Engineer: The target is an MmcQ/YjbR family DNA-binding protein: MATTWADVDELAGRLPGAEARVAHEGSPAWHAGRHTFARLRWDDDGRELVQVWTGEMDTEPALADRRDTFVRIDTFRYRVTMWARLDRLDRSELAELLLESYDIRGGRRRRGTTGLDDLLR

The starting nanobody, numbered sequentially along its chain, is: QVQLVESGGGLVQAGGSLRLSCAASGINSNIDMLGWYRQAPGKERELVAGIYSGIDSIYYADSVKGRFTISRDNAKNTVYLQMNSLKPEDTAVYYCAAGSYRITPLYYWGQGTQVTVSS

The two are predicted to dock like this:
């Protein structure tokens, strides 16, 4: 039910051309080409956080409506990124977030007909 | 309190092998990664390999995949980097590193050990 970074690895690994990388600061990440679309950090309690890109219209409502799940880190200036507590997501919700982030970060041109059902299979 | 002490660097011919060791002490629960960075002259320090114990995962830089192997001996609190098929472009100072990737990344570094690969 609750997700972990292992679920990110499984789901992101099903996206065409997605590659597991280490981000510049040294944390685990997933890339579409040169662009990060998922990145790992931990909160102060040691719980896993995944960074995702979202649509500009979606970010502020998520942060406001689900404050125990979605957070912003002040050191990032991207207007359309947020961090999600993996233990507050189910696998289907995580897949939706990863697919949207992948599309935003330029992966849409690569994925052809791969969609949410393919990630969740 | 975190202390990292490297050993095993040296001069080796291309195609050769070296094994780096890092004795770690003072590691606490906020440390998310133990691993190796390197810095060649005129370049920025880059991650070579990392063990991320909280997620039971090992990551490698693309340039070393298949040639380098990181491992950890938990009883000795020691991290190793086995470097095979060495190339001149692997020449760098290698640093043992501990990383915390909470809200703000924090890094702990050893003093570094020189690896020089001659052609």
């Amino acid at each position: 039910m609750a997700t972990t970074w292992a679920d990110v690895d499984e789901l992101a690994g099903r996206l065409p051309g997605a590659e597991a990388r280490v981000a510049h600061e040294g944390s685990p990440a997933w890339h579409a080409g040169r662009h990060t679309f998922a990145r790992l950090r931990w909160d102060d309690d040691g719980r896993e956080l995944v960074q995702v890109w979202t649509g500009e219209m979606d970010t502020e409502p998520a942060l406001a409506d689900r404050r125990d799940t979605f957070v912003r880190i002040d050191t990032f200036r991207y207007r359309v990124t947020m961090w999600a507590r993996l233990d507050r997501l189910d696998r289907s919700e995580l897949a939706e977030l990863l697919l949207e982030s992948y599309d935003i970060r330029g992966g849409r041109r690569r994925r052809g007909t791969t969609g949410l059902d393919d990630l969740l299979r | 309190q975190v202390q990292l002490v490297e050993s095993g660097g040296g001069l080796v011919q291309a195609g050769g092998s070296l094994r780096l060791s890092c004795a770690a002490s003072g590691i606490n629960s906020n440390i998310d990664m133990l691993g190796w960075y390197r810095q060649a002259p005129g370049k920025e320090r880059e991650l070579v390999a990392g063990i991320y114990s909280g997620i039971d995962s090992i990551y490698y830089a693309d340039s070393v995949k298949g040639r380098f192997t990181i491992s950890r001996d938990n009883a000795k609190n020691t991290v190793y980097l086995q470097m095979n098929s060495l190339k001149p472009e692997d020449t760098a100072v290698y640093y043992c590193a501990a990383g915390s990737y909470r809200i703000t990344p924090l890094y702990y570094w050893g003093q570094g050990t020189q690896v020089t690969v001659s052609s």

Analyst: Every structure and outcome here is a computed prediction, unverified by measurement.

Engineer: Does G54K, in the binder's CDR2, impair binding to the target?

Analyst: No, it is predicted to improve binding. Glycine only grazes the target's E48, whereas lysine lies against target W42. Its long hydrocarbon stem probably covers part of that ring system, which glycine cannot do. K54 is carried forward.

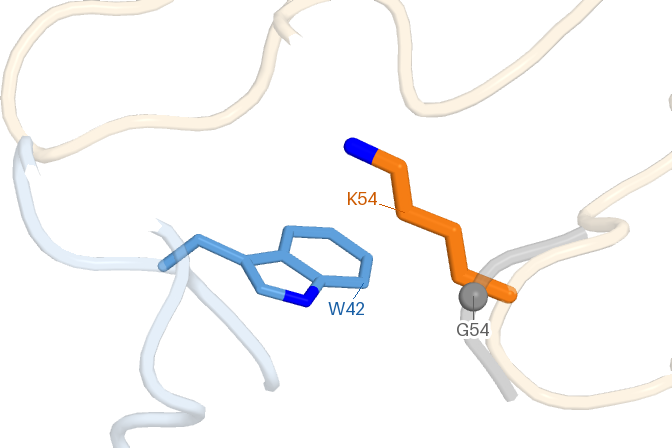
G54K beside target W42, with the old side chain gray, the new one orange and target residues blue. These views use one predicted model apiece and draw its polar contacts as dashes; the text goes by what most predictions agree on, which may be fewer bonds.

Engineer: Which direction does binding move with I55F/Y101N?

Analyst: Sharply downward in the prediction, with no reliable placement of the binder. I55 in CDR2 sits against the target's W5, P28 and L40. Y101 in CDR3 covers target E25, G26, S27 and W42, hydrogen-bonding to the G26 backbone and pairing backbones with W42. Phenylalanine may crowd the first site and asparagine underfill the second, but the effects cannot be separated.

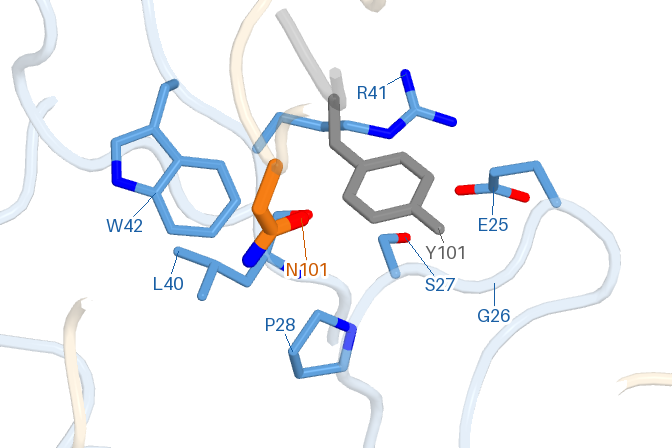
Y101N overlaid on the earlier pose, near target E25, G26, S27 and W42.

Engineer: After Y52V, does the binder hold the target more or less avidly?

Analyst: Far less avidly, the model suggests, and the binding arrangement becomes uncertain. This CDR2 tyrosine rests on target P28 and hydrogen-bonds to the backbone of target G26. Valine is shorter and has no hydroxyl, so it probably supplies neither interaction.

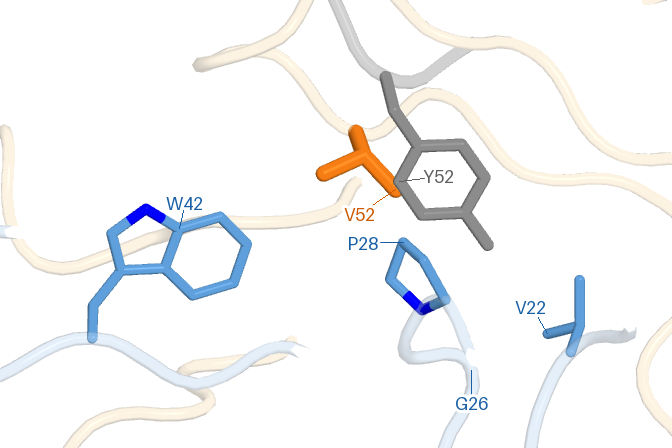
Y52V with target V22, G26, P28 and W42.

Engineer: What happens to binding if we go with R102Y/I103P in CDR3?

Analyst: Predicted binding gets much weaker, and no convincing complex emerges. R102 lies against target W42, while I103 makes a backbone hydrogen bond to target R41. Tyrosine removes a flexible positive side chain and proline constrains the loop. Either could be responsible.

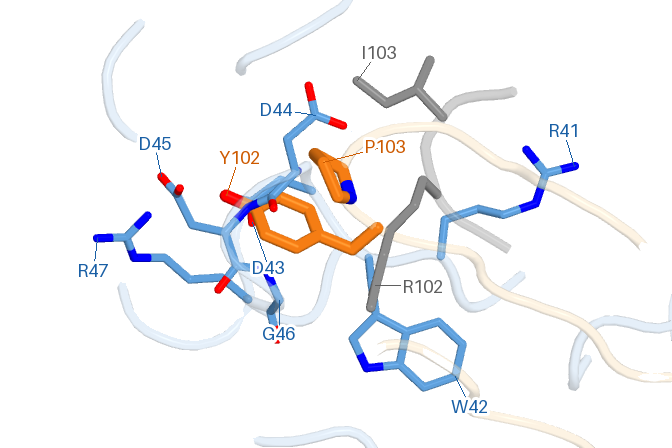
R102Y/I103P overlaid on the earlier pose, near target R41, W42, D43 and D44.

Engineer: Does S57T/I103M impair binding?

Analyst: No, predicted binding improves. In CDR2, S57 has no consistent partner, and threonine merely brushes the target's helical D9. M103 preserves the backbone bond to target R41 and adds contact with target R72 and W83. Flexible methionine reaching those strand residues is a plausible explanation, though neither substitution is isolated. Both join K54 in the best design so far.

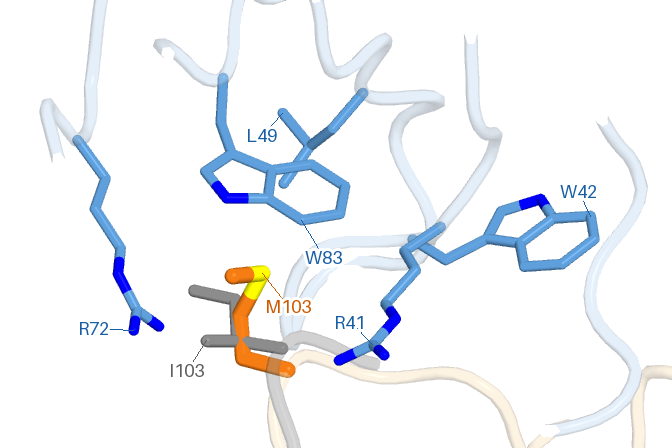
I103M with target R41, L49, R72 and W83.

Engineer: Which direction does binding move with P105L?

Analyst: Steeply downward, by prediction, leaving the binder without a dependable position. This CDR3 proline nestles against the target's E25 and R41. Leucine is also nonpolar, but it is bulkier and frees the backbone, so I suspect proline's compact, rigid ring matters.

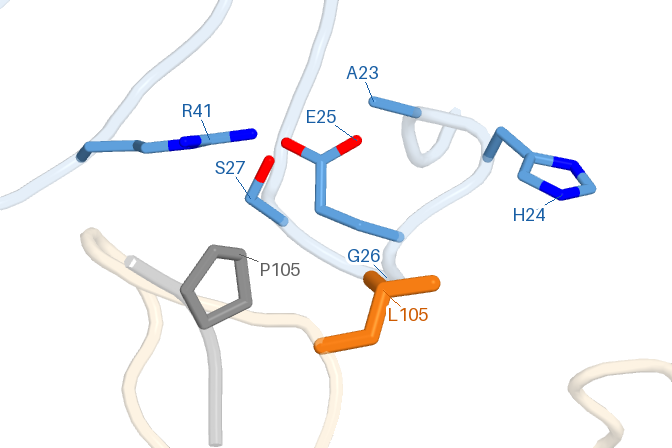
P105L overlaid on the earlier pose, near target E25 and R41.

Engineer: After I55W/Y101Q, is binding more or less avid?

Analyst: Much less avid, according to the model, which cannot settle on a complex. Tryptophan may be too large for the target's W5, P28 and L40 patch. Glutamine lacks the broad ring that Y101 spreads across target E25, G26, S27 and W42. Again, their contributions are entangled.

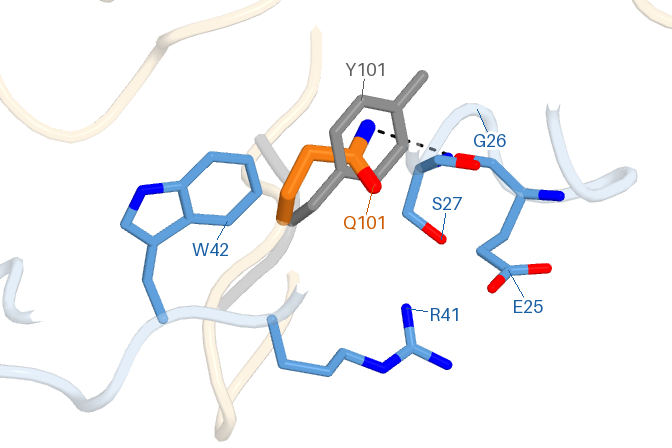
Y101Q with target E25, G26, S27 and W42.

Engineer: What happens if we go with P105Q?

Analyst: Binding is expected to weaken greatly, and the docking is again uncertain. Glutamine could in principle hydrogen-bond with the target's E25 or R41, yet it fares poorly, as leucine does. Losing proline's shape or backbone restraint would explain both results.

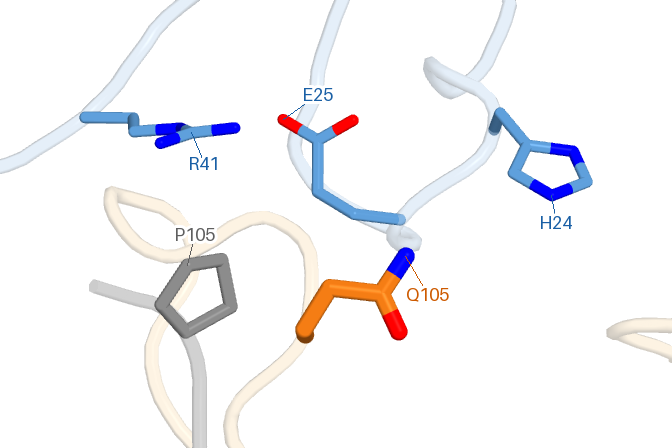
P105Q overlaid on the earlier pose, near target H24, E25 and R41.

Engineer: Does I55T impair binding?

Analyst: Yes, predicted binding is severely impaired, with no trustworthy arrangement remaining. Threonine keeps isoleucine's branching but is smaller and carries a hydroxyl. It probably leaves the target's hydrophobic W5, P28 and L40 poorly covered. This trial shows that position 55 is sensitive on its own.

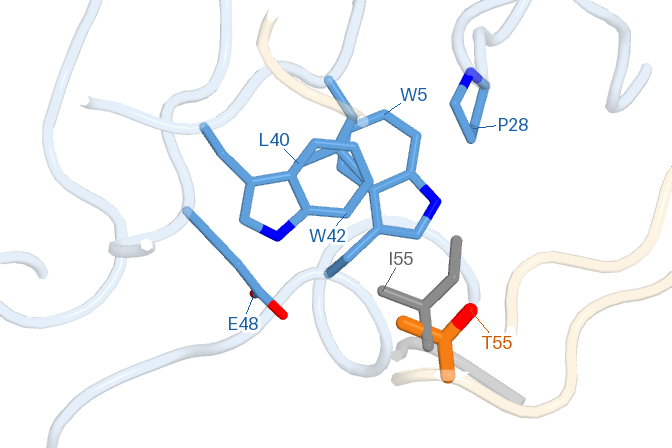
I55T overlaid on the earlier pose, near target W5, P28 and L40.

Engineer: Which direction does binding move with R102T?

Analyst: Far downward in the model, and the binder's placement is unresolved. In the best design so far, R102 touches target W42 and hydrogen-bonds to the backbone of target D43. Threonine has neither the reach nor the positive charge that probably suits this acidic stretch of the target.

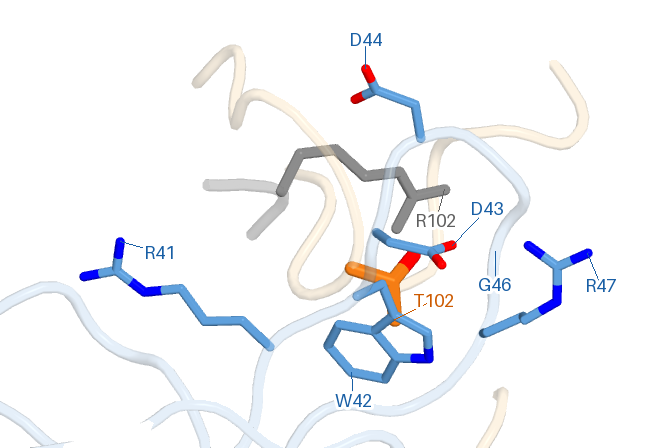
R102T overlaid on the earlier pose, near target W42, D43 and D44.

Engineer: After I55E, is binding more or less avid?

Analyst: Far less avid, it seems from the prediction, which yields no credible complex. Glutamate would bring a charge to the target's W5, P28 and L40, where shedding its water is likely costly. Like threonine, it is a poor chemical match for a nonpolar patch.

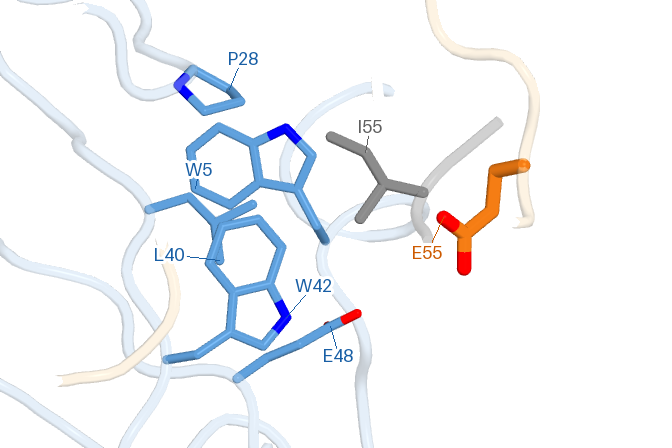
I55E overlaid on the earlier pose, near target W5, P28, L40 and E48.

Engineer: What happens if we go with Y101S/M103Q?

Analyst: Modelled binding gets much weaker, without a well-defined orientation. Serine removes the ring lying over target E25, G26, S27 and W42, and glutamine puts a polar amide where methionine meets target R72 and W83. Both can still form backbone hydrogen bonds in principle, so lost side-chain contact at either site is the likelier cause.

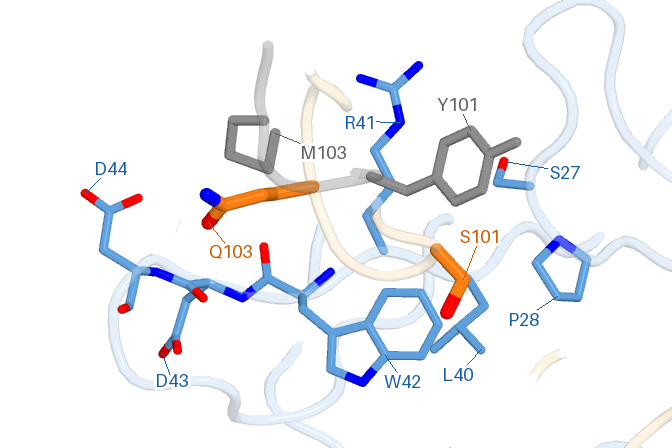
Y101S/M103Q overlaid on the earlier pose, near target S27, R41 and W42.

Engineer: Does Y59L/Y107N impair binding?

Analyst: Yes, heavily, according to the prediction. Y59 in CDR2 leans on target R21 and V22, while Y107 in CDR3 touches the target's loop residue E25 and hydrogen-bonds to its backbone. Neither replacement keeps a stable contact, and the binder shifts. K54 loses target W42, and Y101 and R102 lose their bonds to the target's G26 and D43 backbones. One or both tyrosines may help orient the binder.

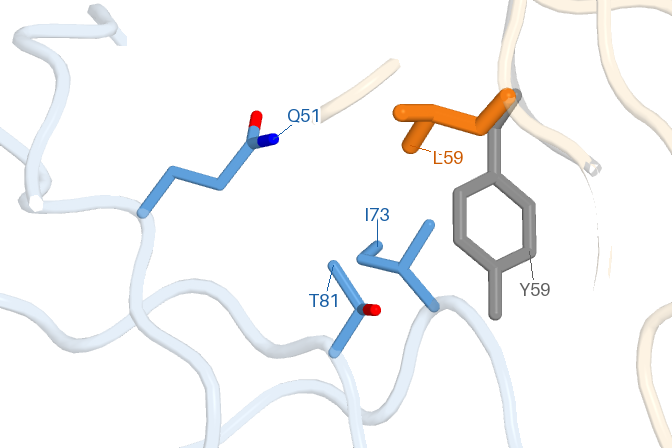
Y59L with the old binder overlaid on the new pose, near target Q51, I73 and T81.

Engineer: Which direction does binding move with D32N/M103P?

Analyst: Downward, as modelled. Residue 32 in CDR1 touches target W42 either way. P103 retains the backbone bond to target R41, presumably through its carbonyl, but trades target R72 and W83 for I73. Y59 gains contact with target A20 and P28, and R102 bonds to the target's D44 backbone. Those gains may not offset losing methionine's reach, though asparagine could also contribute.

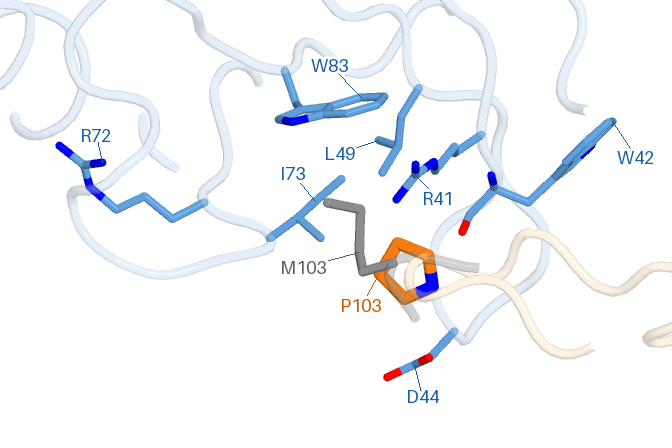
M103P with target R41, R72, I73 and W83.

Engineer: After D32H, is binding more or less avid?

Analyst: More avid, the model indicates. Histidine touches target W42 just as aspartate does, so that contact alone does not explain it. Elsewhere, R102 gives up target W42 and the D43 backbone bond but forms a salt bridge with target D44, while M103 gains contact with target R41 and L49. Replacing a negative charge with a ring may let CDR3 settle more favorably. H32 is carried forward.

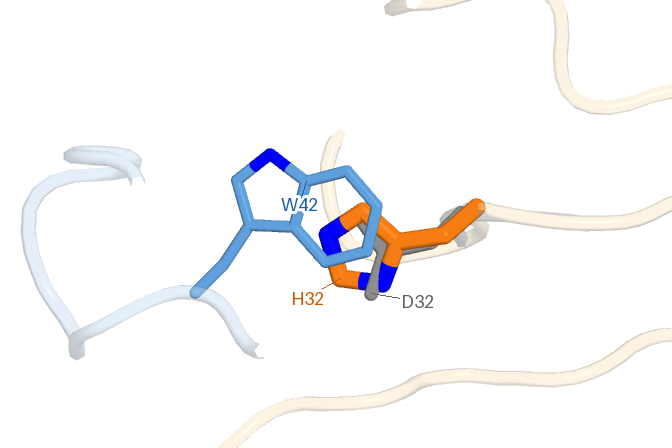
D32H beside target W42.

Engineer: What happens if we go with H32N/M103L?

Analyst: Predicted binding gets much weaker. N32 still touches target W42. L103 keeps target L49, R72 and W83 and the backbone bond to R41, but loses its other contact with R41. Y101 also loses its bond to target G26, R102 its backbone bond to target R41, and P105 its contact with target E25. CDR3 appears to loosen, though either substitution could cause that.

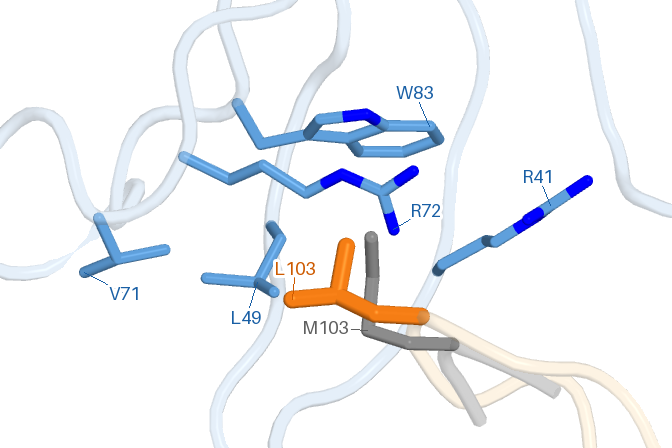
M103L with target R41, L49, R72 and W83.

Engineer: Which design is best overall?

Analyst: The one carrying D32H/G54K/S57T/I103M, which is predicted to bind far better than the start, with a confidently modelled interface: QVQLVESGGGLVQAGGSLRLSCAASGINSNIHMLGWYRQAPGKERELVAGIYSKIDTIYYADSVKGRFTISRDNAKNTVYLQMNSLKPEDTAVYYCAAGSYRMTPLYYWGQGTQVTVSS

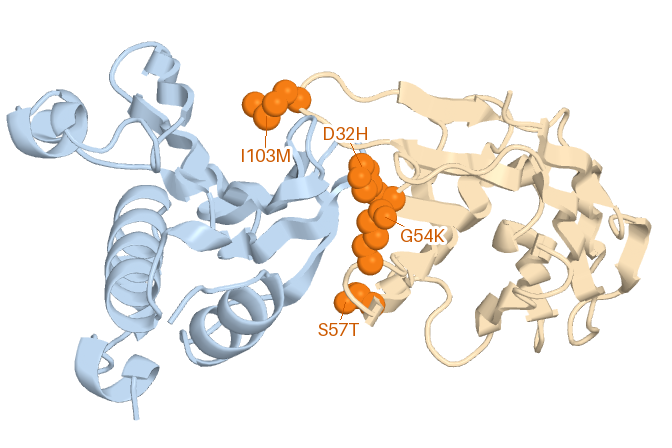
The whole final complex, with the target pale blue, the binder pale orange and side chains that differ from the start as orange spheres.

Engineer: So what does this target want from a binder?

Analyst: The predictions favor nonpolar coverage of its exposed strands, supported by hydrogen bonds to its backbone. In CDR2, that means Y52 reaching target G26 and P28, and hydrophobic I55 against target W5, P28 and L40. Around target W42, they favor histidine over aspartate at binder position 32 and lysine over glycine at 54.

In CDR3, they favor long, positive R102 near target D44, compact P105 against target E25 and R41, and flexible M103 reaching target L49, R72 and W83. Y101, Y59 and Y107 also look worth keeping, although the evidence for these tyrosines and for M103 comes from paired substitutions.

The predictions argue against polar or charged residues at binder position 55, short side chains at 52 or 102, and replacing proline at 105. Large aromatics at 55 also look risky, though they appear only alongside changes to Y101.